Nanobody replacements at a helical patch of a DUF86 protein

A tyrosine on one of the target's helices stood out at this site, with several residues of the nanobody's CDR2 gathered around it. The target was a DUF86 domain-containing protein from Aeromonadaceae. All structures and binding changes here were computed for each variant, and none was measured.

Target sequence: MWELDYVHPQQGTTSIDNNGYLSAQQEHLDQCELDLAELQRRLSQAPWSRFEQRAAERTLQLLIKSCIGIAKQWSKQVTGKASNEALTAFNRLTDRQLIQVQIPWRKVVGLRNALVHDYLEVDTDIIRDVIASNYHQPLLEFARQGLIALGSVRSEASQ

Starting nanobody: QVQLVESGGGLVQAGGSLRLSCAVSGRTSSILATGWFRQAPGKEREFVATIGRVLDMTLYADSVKGRFTISRDTAKNMVFLQMNSLKIEDTALYYCAVKVGYRGVDAIYEESMNYWGQGTQVTVSS

Computed backbone of the complex, before any changes:
């Protein structure tokens, strides 16, 4: 569903409409975390139903989308350069030593693209394996780190 | 049935590096994740790192993030733990372990692992 009006700071501005954006993203991440934890718990007991499989796919897709959006905003604030490409944003954060090279972002973005464009060709084992092995947790951690950084940069610049 | 053999442990000075290896054999196609755990004298065994079969995604204990790197060579059925900037606190018996299947996976630590190696000792001296 469409959500809150999203306002990015322009190049060279420190004034952003972060309160609505940050709050909405935090609530979204909390919901993703709860849903994925429940899906993991259910998987530990029995194979997912078709509904559970679709919920997992959609929730992971949305979580990855949040990671990409946050990376683009965070990298723009620290470099001054906007990027339309997710991998460029992650690379800029890595180059600034703001994140570690522990998440294979090329593969993660690739998974999201496949889920959006070719969902019938996505290996259903991939989603179950990601959640069964807790690999959604590093994604949540990155997204929350990025939201904290976005709030901190805005606060310092607004002094 | 899966068998695991660790190697590469030894004595190293603080600040130094070691690379542990885990040779994996048997029915490797069912392995969901491979990980490293460690047990210091008098302490419970603790999680260090895992690498999953999909996407090569990794998890690390907070105490080793930035210093340790887990990796895999699928062609050789090997999993590695590169340990840099070693501290005296890293002294432990290091175990390789694998998780197969989805039963019990909401426990991401020791109880979720199905097969274990015998361990390789890492000793970090001042």
């Amino acid at each position: 569903m469409w959500e809150l009006d999203y306002v990015h700071p322009q190049q060279g501005t420190t004034s952003i409409d972060n309160n609505g954006y940050l709050s909405a993203q935090q609530e979204h991440l909390d919901q993703c975390e709860l849903d994925l934890a429940e899906l993991q718990r259910r998987l530990s007991q029995a194979p997912w139903s078709r509904f559970e499989q679709r919920a997992a796919e959609r929730t992971l897709q949305l979580l990855i989308k949040s990671c990409i959006g946050i990376a683009k905003q965070w990298s723009k604030q620290v470099t001054g350069k906007a990027s339309n490409e997710a991998l460029t944003a992650f690379n800029r954060l890595t180059d600034r030593q703001l994140i570690q090279v522990q998440i294979p972002w090329r593969k993660v973005v690739g998974l999201r693209n496949a889920l959006v464009h070719d969902y019938l060709e996505v290996d259903t084992d991939i989603i179950r394996d990601v959640i069964a092995s807790n690999y959604h947790q590093p994604l949540l951690e990155f997204a929350r780190q990025g939201l904290i950084a976005l709030g901190s940069v805005r606060s310092e610049a607004s002094q | 049935q899966v068998q695991l053999v660790e190697s590469g442990g030894g004595l190293v000075q603080a600040g130094g590096s070691l690379r542990l290896s885990c040779a994996v054999s048997g029915r490797t196609s069912s392995i969901l994740a491979t990980g490293w755990f460690r047990q210091a004298p008098g302490k419970e065994r603790e999680f260090v790192a895992t690498i999953g079969r999909v996407l090569d995604m990794t998890l690390y204990a907070d105490s080793v993030k930035g210093r340790f790197t887990i990796s895999r060579d699928t062609a050789k059925n090997m999993v590695f733990l590169q340990m840099n900037s070693l501290k005296i606190e890293d002294t432990a018996l290091y175990y390789c372990a694998v998780k197969v299947g989805y039963r019990g996976v909401d426990a991401i630590y020791e109880e979720s692992m199905n097969y274990w190696g015998q361990g390789t000792q890492v000793t970090v001296s001042s």

Numbering runs sequentially along each chain, without an antibody scheme. That tyrosine, target Tyr135, met binder Thr50, Gly52, Met57 and Leu59. Nearby, target Asp129 contacted binder Leu32, Arg53, Val54 and Tyr102, while target Lys107 paired with binder Asp56. Each variant was made from the incumbent, meaning the best design so far.

1. Tyr102Ile, computed against the starting design, was strongly negative for binding. The CDR3 tyrosine had rested against target Leu43, Arg128 and Ala132 and hydrogen-bonded to Asp129. With isoleucine, the binder could not be placed reliably, perhaps because the shorter side chain offered neither ring nor hydroxyl.

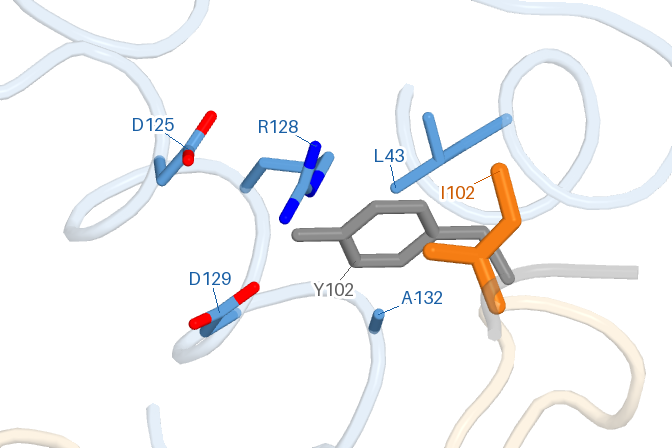
Tyr102Ile, with the old side chain gray, the new one orange, and target residues including Leu43, Arg128 and Asp129 blue. These views use one predicted model apiece and draw its polar contacts as dashes; a bond that most other predictions lack is treated as absent in the text.

2. The model suggested that Leu32Phe + Thr50Arg + Ile108Val left affinity far lower than before. Binder Leu32 had packed against target Asp129 and Ala132, Thr50 had hydrogen-bonded to target Tyr135, and Ile108 had lacked a steady contact. No dependable complex emerged. Crowding by phenylalanine or arginine was plausible, but neither was isolated.

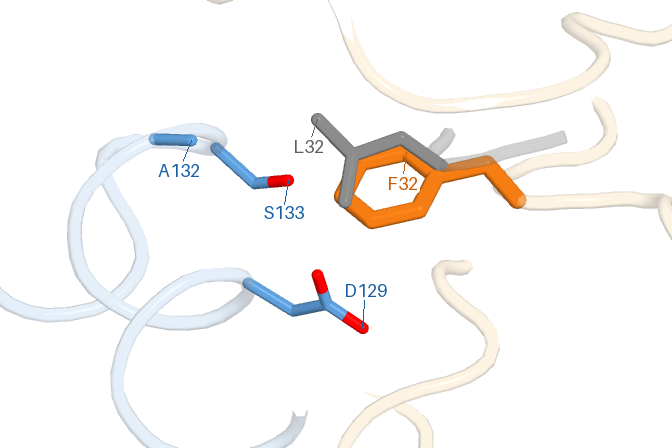
Leu32Phe beside target Asp129, Ala132 and Ser133.

3. Leu32Ile was predicted to make the nanobody bind better. In CDR1, isoleucine kept leucine's packing against target Asp129 but gave up Ala132, so the contacts did not explain the gain. Its beta-branched shape may have suited the loop. This variant became the incumbent.

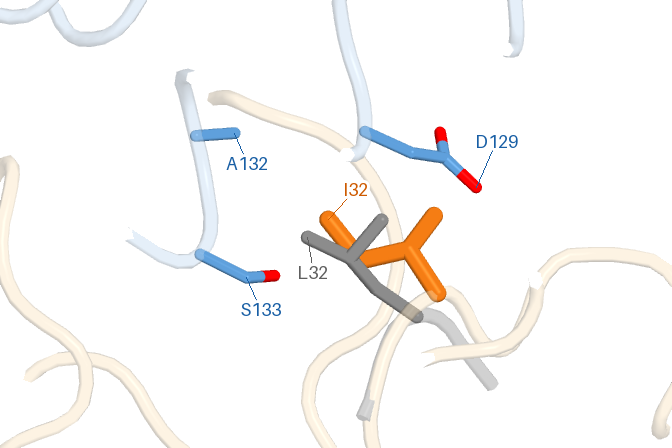
Leu32Ile beside target Asp129, Ala132 and Ser133.

4. The predicted affinity with Thr58Trp + Tyr102Trp + Asp106Ile trailed the incumbent's by a wide margin. Binder Thr58 and Asp106 had only grazed the target, whereas Tyr102 had both packed and hydrogen-bonded. Losing that tyrosine was a reasonable suspect, but the variant gave no trustworthy binding geometry, and any of the replacements could have contributed.

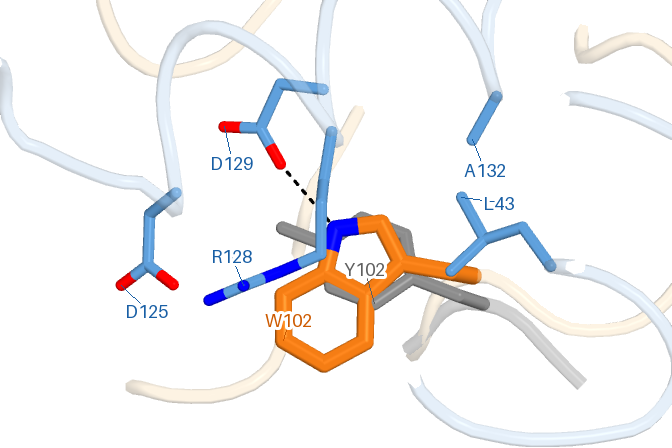
Tyr102Trp among target Leu43, Arg128, Asp129 and Ala132.

5. Carrying Gly52Ser + Thr58Glu + Tyr102Asn, the binder was severely impaired in modelled binding, and its placement became uncertain. Binder Gly52 had made a backbone hydrogen bond to target Tyr135, and Thr58 had been peripheral. Serine might have crowded CDR2, or asparagine fallen short of the tyrosine's partners, but these effects could not be separated.

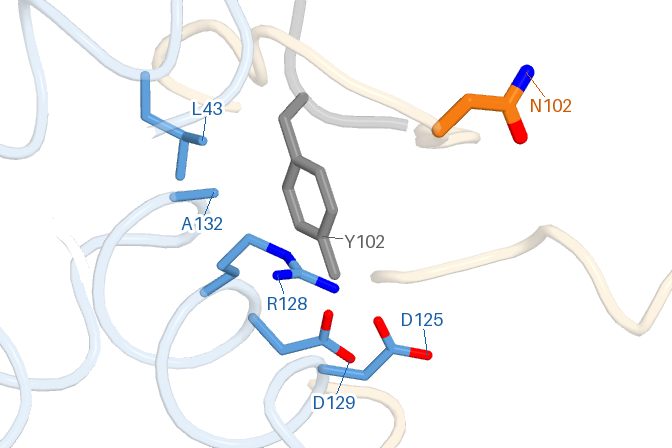
Tyr102Asn, overlaid on the earlier design's pose, with target Leu43, Arg128 and Asp129.

6. The modelled interface after Val105Pro was about as stable as before. The CDR3 valine had made no steady contact, and proline only brushed target Gln40, consistent with a tolerant position at the rim. Binder Leu55 gained packing against target Ile126, but the incumbent stayed.

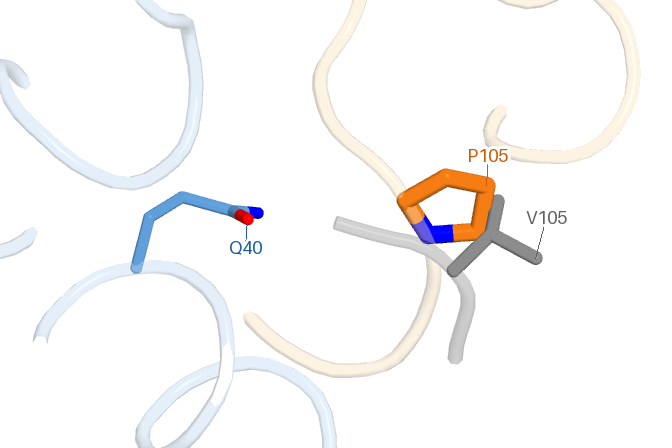
Val105Pro near target Gln40.

7. Ala33Ser + Val54Arg + Val105Pro, computed against the incumbent, was positive for binding. In CDR1, alanine had scarcely reached target Ser133 and Tyr135, whereas serine hydrogen-bonded to both and packed against the tyrosine. In CDR2, arginine kept valine's packing against target Ile126 and Asp129 and added salt bridges to Asp123 and Asp129, its long stem and positive tip suiting that mixed surface. Binder Thr50, Met57 and Asp106 also gained packing. Since proline alone had been neutral, serine, arginine or both probably supplied the gain. All three replacements were carried forward.

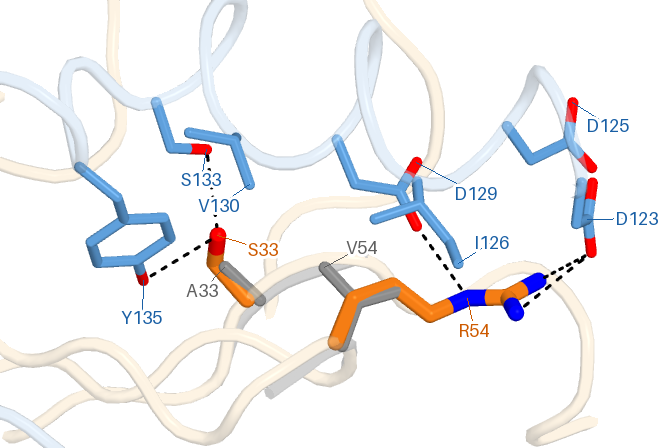
Val54Arg and Ala33Ser with target Asp123, Ile126, Asp129, Ser133 and Tyr135.

8. The model suggested that Ala107Ser left affinity much lower. The CDR3 alanine had sat against target Ser133, and with serine no convincing arrangement was found. A hydroxyl may have been costly to bury there, although that contact hardly explained so large a loss.

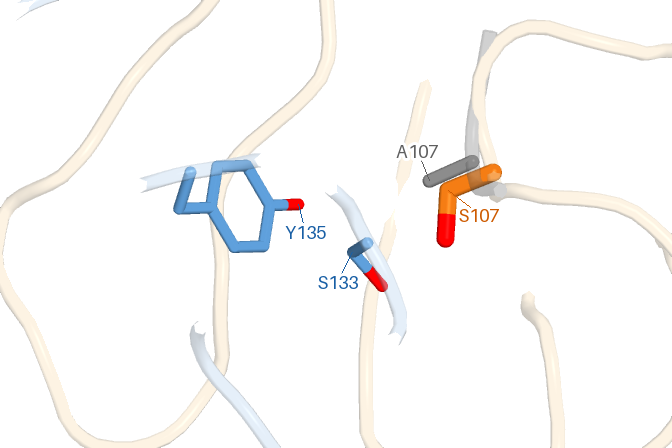
Ala107Ser, overlaid on the earlier design's pose, with target Ser133 and Tyr135.

9. Tyr102Val was predicted to make the nanobody bind far worse. Valine still packed against target Leu43, Arg128 and Ala132 but lost the packing and hydrogen bond with Asp129. Binder Arg53 also lost its salt bridge to that aspartate, and binder Ser33 and Asp106 lost interactions with target Ser133. Hydrophobic contact alone apparently could not replace tyrosine's reach and hydroxyl.

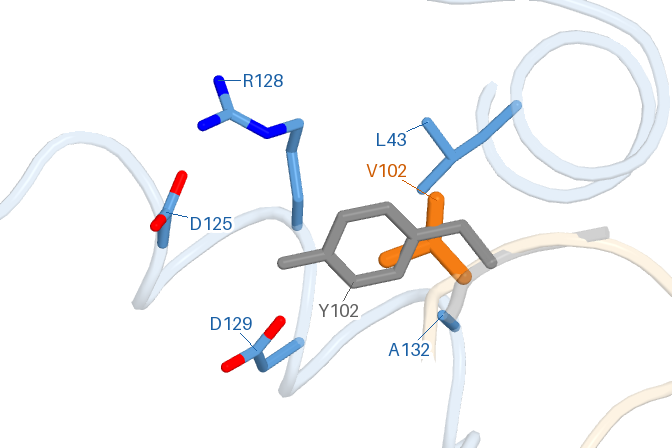
Tyr102Val among target Leu43, Arg128, Asp129 and Ala132.

10. The expected affinity with Leu55Asp fell far behind the incumbent's. The CDR2 leucine had lain against target Lys107 and Ile126, and the variant had no well-defined docking. An acid beside lysine might look attractive, but this spot probably needed nonpolar cover for the isoleucine and the lysine's hydrocarbon stem.

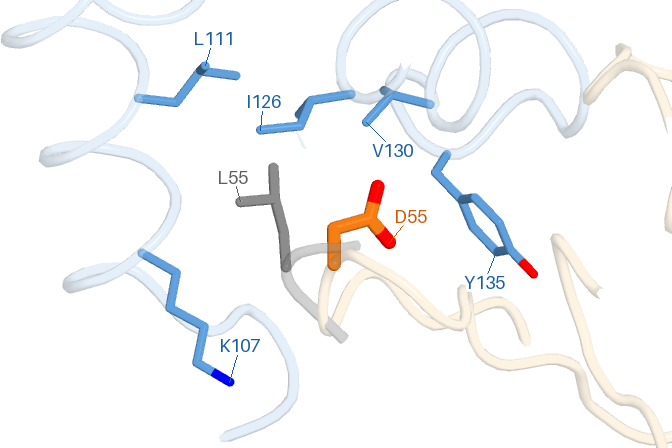
Leu55Asp, overlaid on the earlier design's pose, with target Lys107, Leu111, Ile126 and Val130.

11. Carrying Thr58Glu, the binder was impaired in predicted binding. Both side chains merely skimmed target Gln102, Tyr135 and Pro138. Elsewhere, binder Lys99 and Arg103 gained contacts, but Ser33 lost its hydrogen bond to target Ser133, and binder Thr50 and Asp106 lost packing. The cost therefore seemed indirect, perhaps a shift in how the nanobody sat.

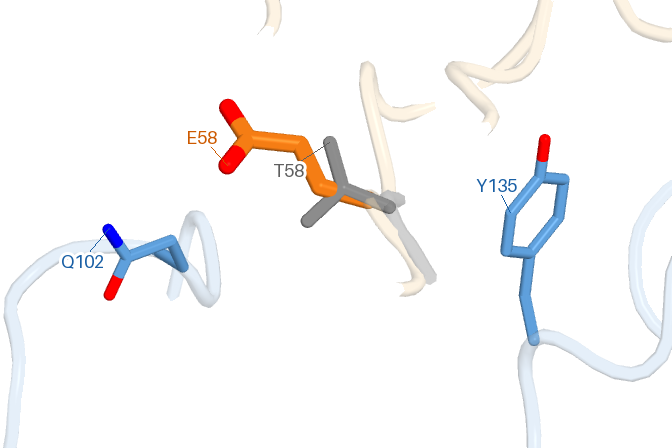
Thr58Glu near target Gln102 and Tyr135.

12. The modelled interface after Asp56Gly was far less stable. The CDR2 aspartate's salt bridge to target Lys107 gave way to a glancing contact with target Pro104. Binder Ser33, Thr50 and Arg53 lost interactions too, suggesting that the missing charge, glycine's flexibility or both had loosened the wider interface.

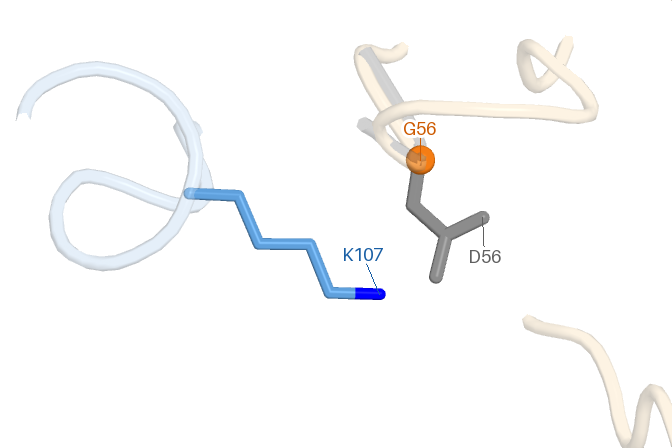
Asp56Gly beside target Lys107.

13. Ile32Gln + Asp56Ser + Thr58Ala was predicted to make binding much worse. It replaced the isoleucine packed against target Asp129, the acid paired with target Lys107, and a peripheral threonine. No reliable complex remained to inspect. Losing the salt bridge would fit the Asp56Gly result, though the cause was not isolated.

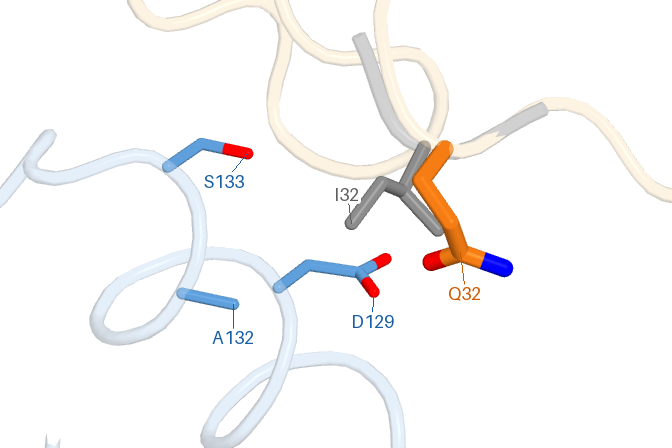
Ile32Gln beside target Asp129, Ala132 and Ser133.

14. The computed affinity with Ile51Gln lagged far behind the incumbent's, and the binding geometry was unresolved. Binder Ile51 had made a backbone hydrogen bond to target Tyr135, which glutamine could in principle keep. Its hydrophobic side chain may instead have mattered for holding CDR2 in shape.

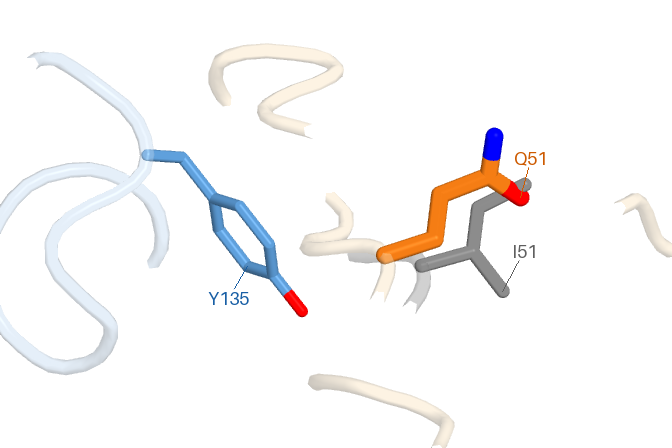
Ile51Gln, overlaid on the earlier design's pose, with target Tyr135.

15. Carrying Asp56Gly + Tyr102Val + Ala107Ser, the binder was heavily impaired in predicted binding. Glycine lost the salt bridge to target Lys107, and valine lost contact with target Asp129. Serine kept the packing against target Ser133 and added a hydrogen bond to its backbone. Meanwhile, target Lys107 lost packing from binder Leu55 and lay near the like-charged binder Arg72. Each replacement had already been harmful alone, and combining them brought no rescue.

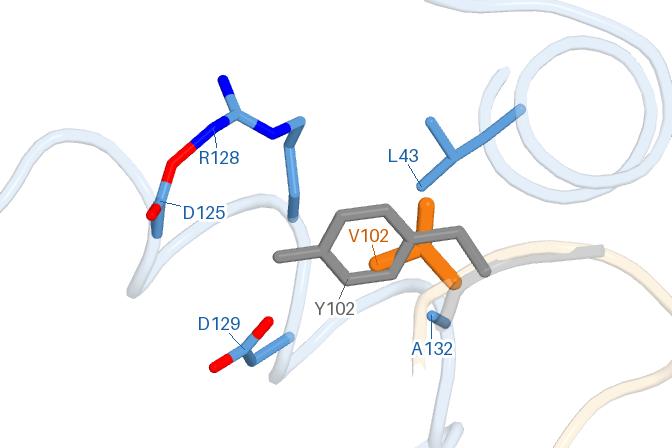
Tyr102Val with target Leu43, Asp125, Arg128, Asp129 and Ala132.

The best design was variant 7, carrying Leu32Ile + Ala33Ser + Val54Arg + Val105Pro. Its interface was confidently modelled, and its predicted binding was far better than the starting nanobody's.

Final nanobody: QVQLVESGGGLVQAGGSLRLSCAVSGRTSSIISTGWFRQAPGKEREFVATIGRRLDMTLYADSVKGRFTISRDTAKNMVFLQMNSLKIEDTALYYCAVKVGYRGPDAIYEESMNYWGQGTQVTVSS

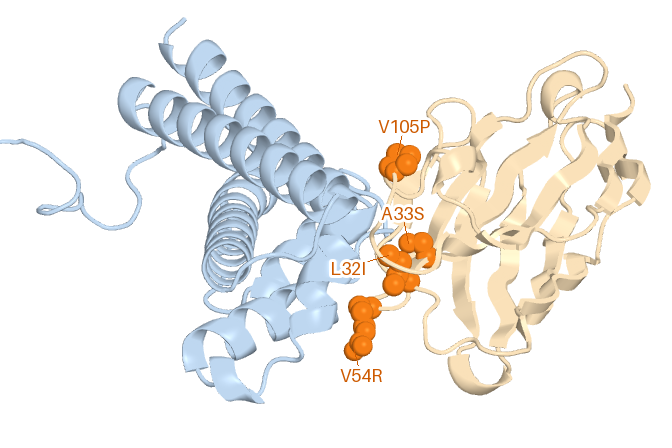
The whole final complex, with the target pale blue, the binder pale orange, and side chains that differ from the start as orange spheres.

Overall, the predictions favored a binder that enclosed target Tyr135 and gave target Asp129 several partners. Around the tyrosine, that meant small hydroxyl side chains at binder positions 33 and 50, an undisturbed Ile51 and Gly52, and hydrophobic Met57 and Leu59. Around the aspartate, it meant binder Ile32, Arg53, Arg54 and Tyr102, although Arg54 and Ser33 were only tested together. Target Lys107 was best served by an acid at binder position 56 and a nonpolar side chain at 55. The predictions argued against replacing binder Tyr102, removing the Asp56 charge, putting the tested polar side chains at 51, 55 or 107, or adding an acid at 58, while position 105 accepted either valine or proline.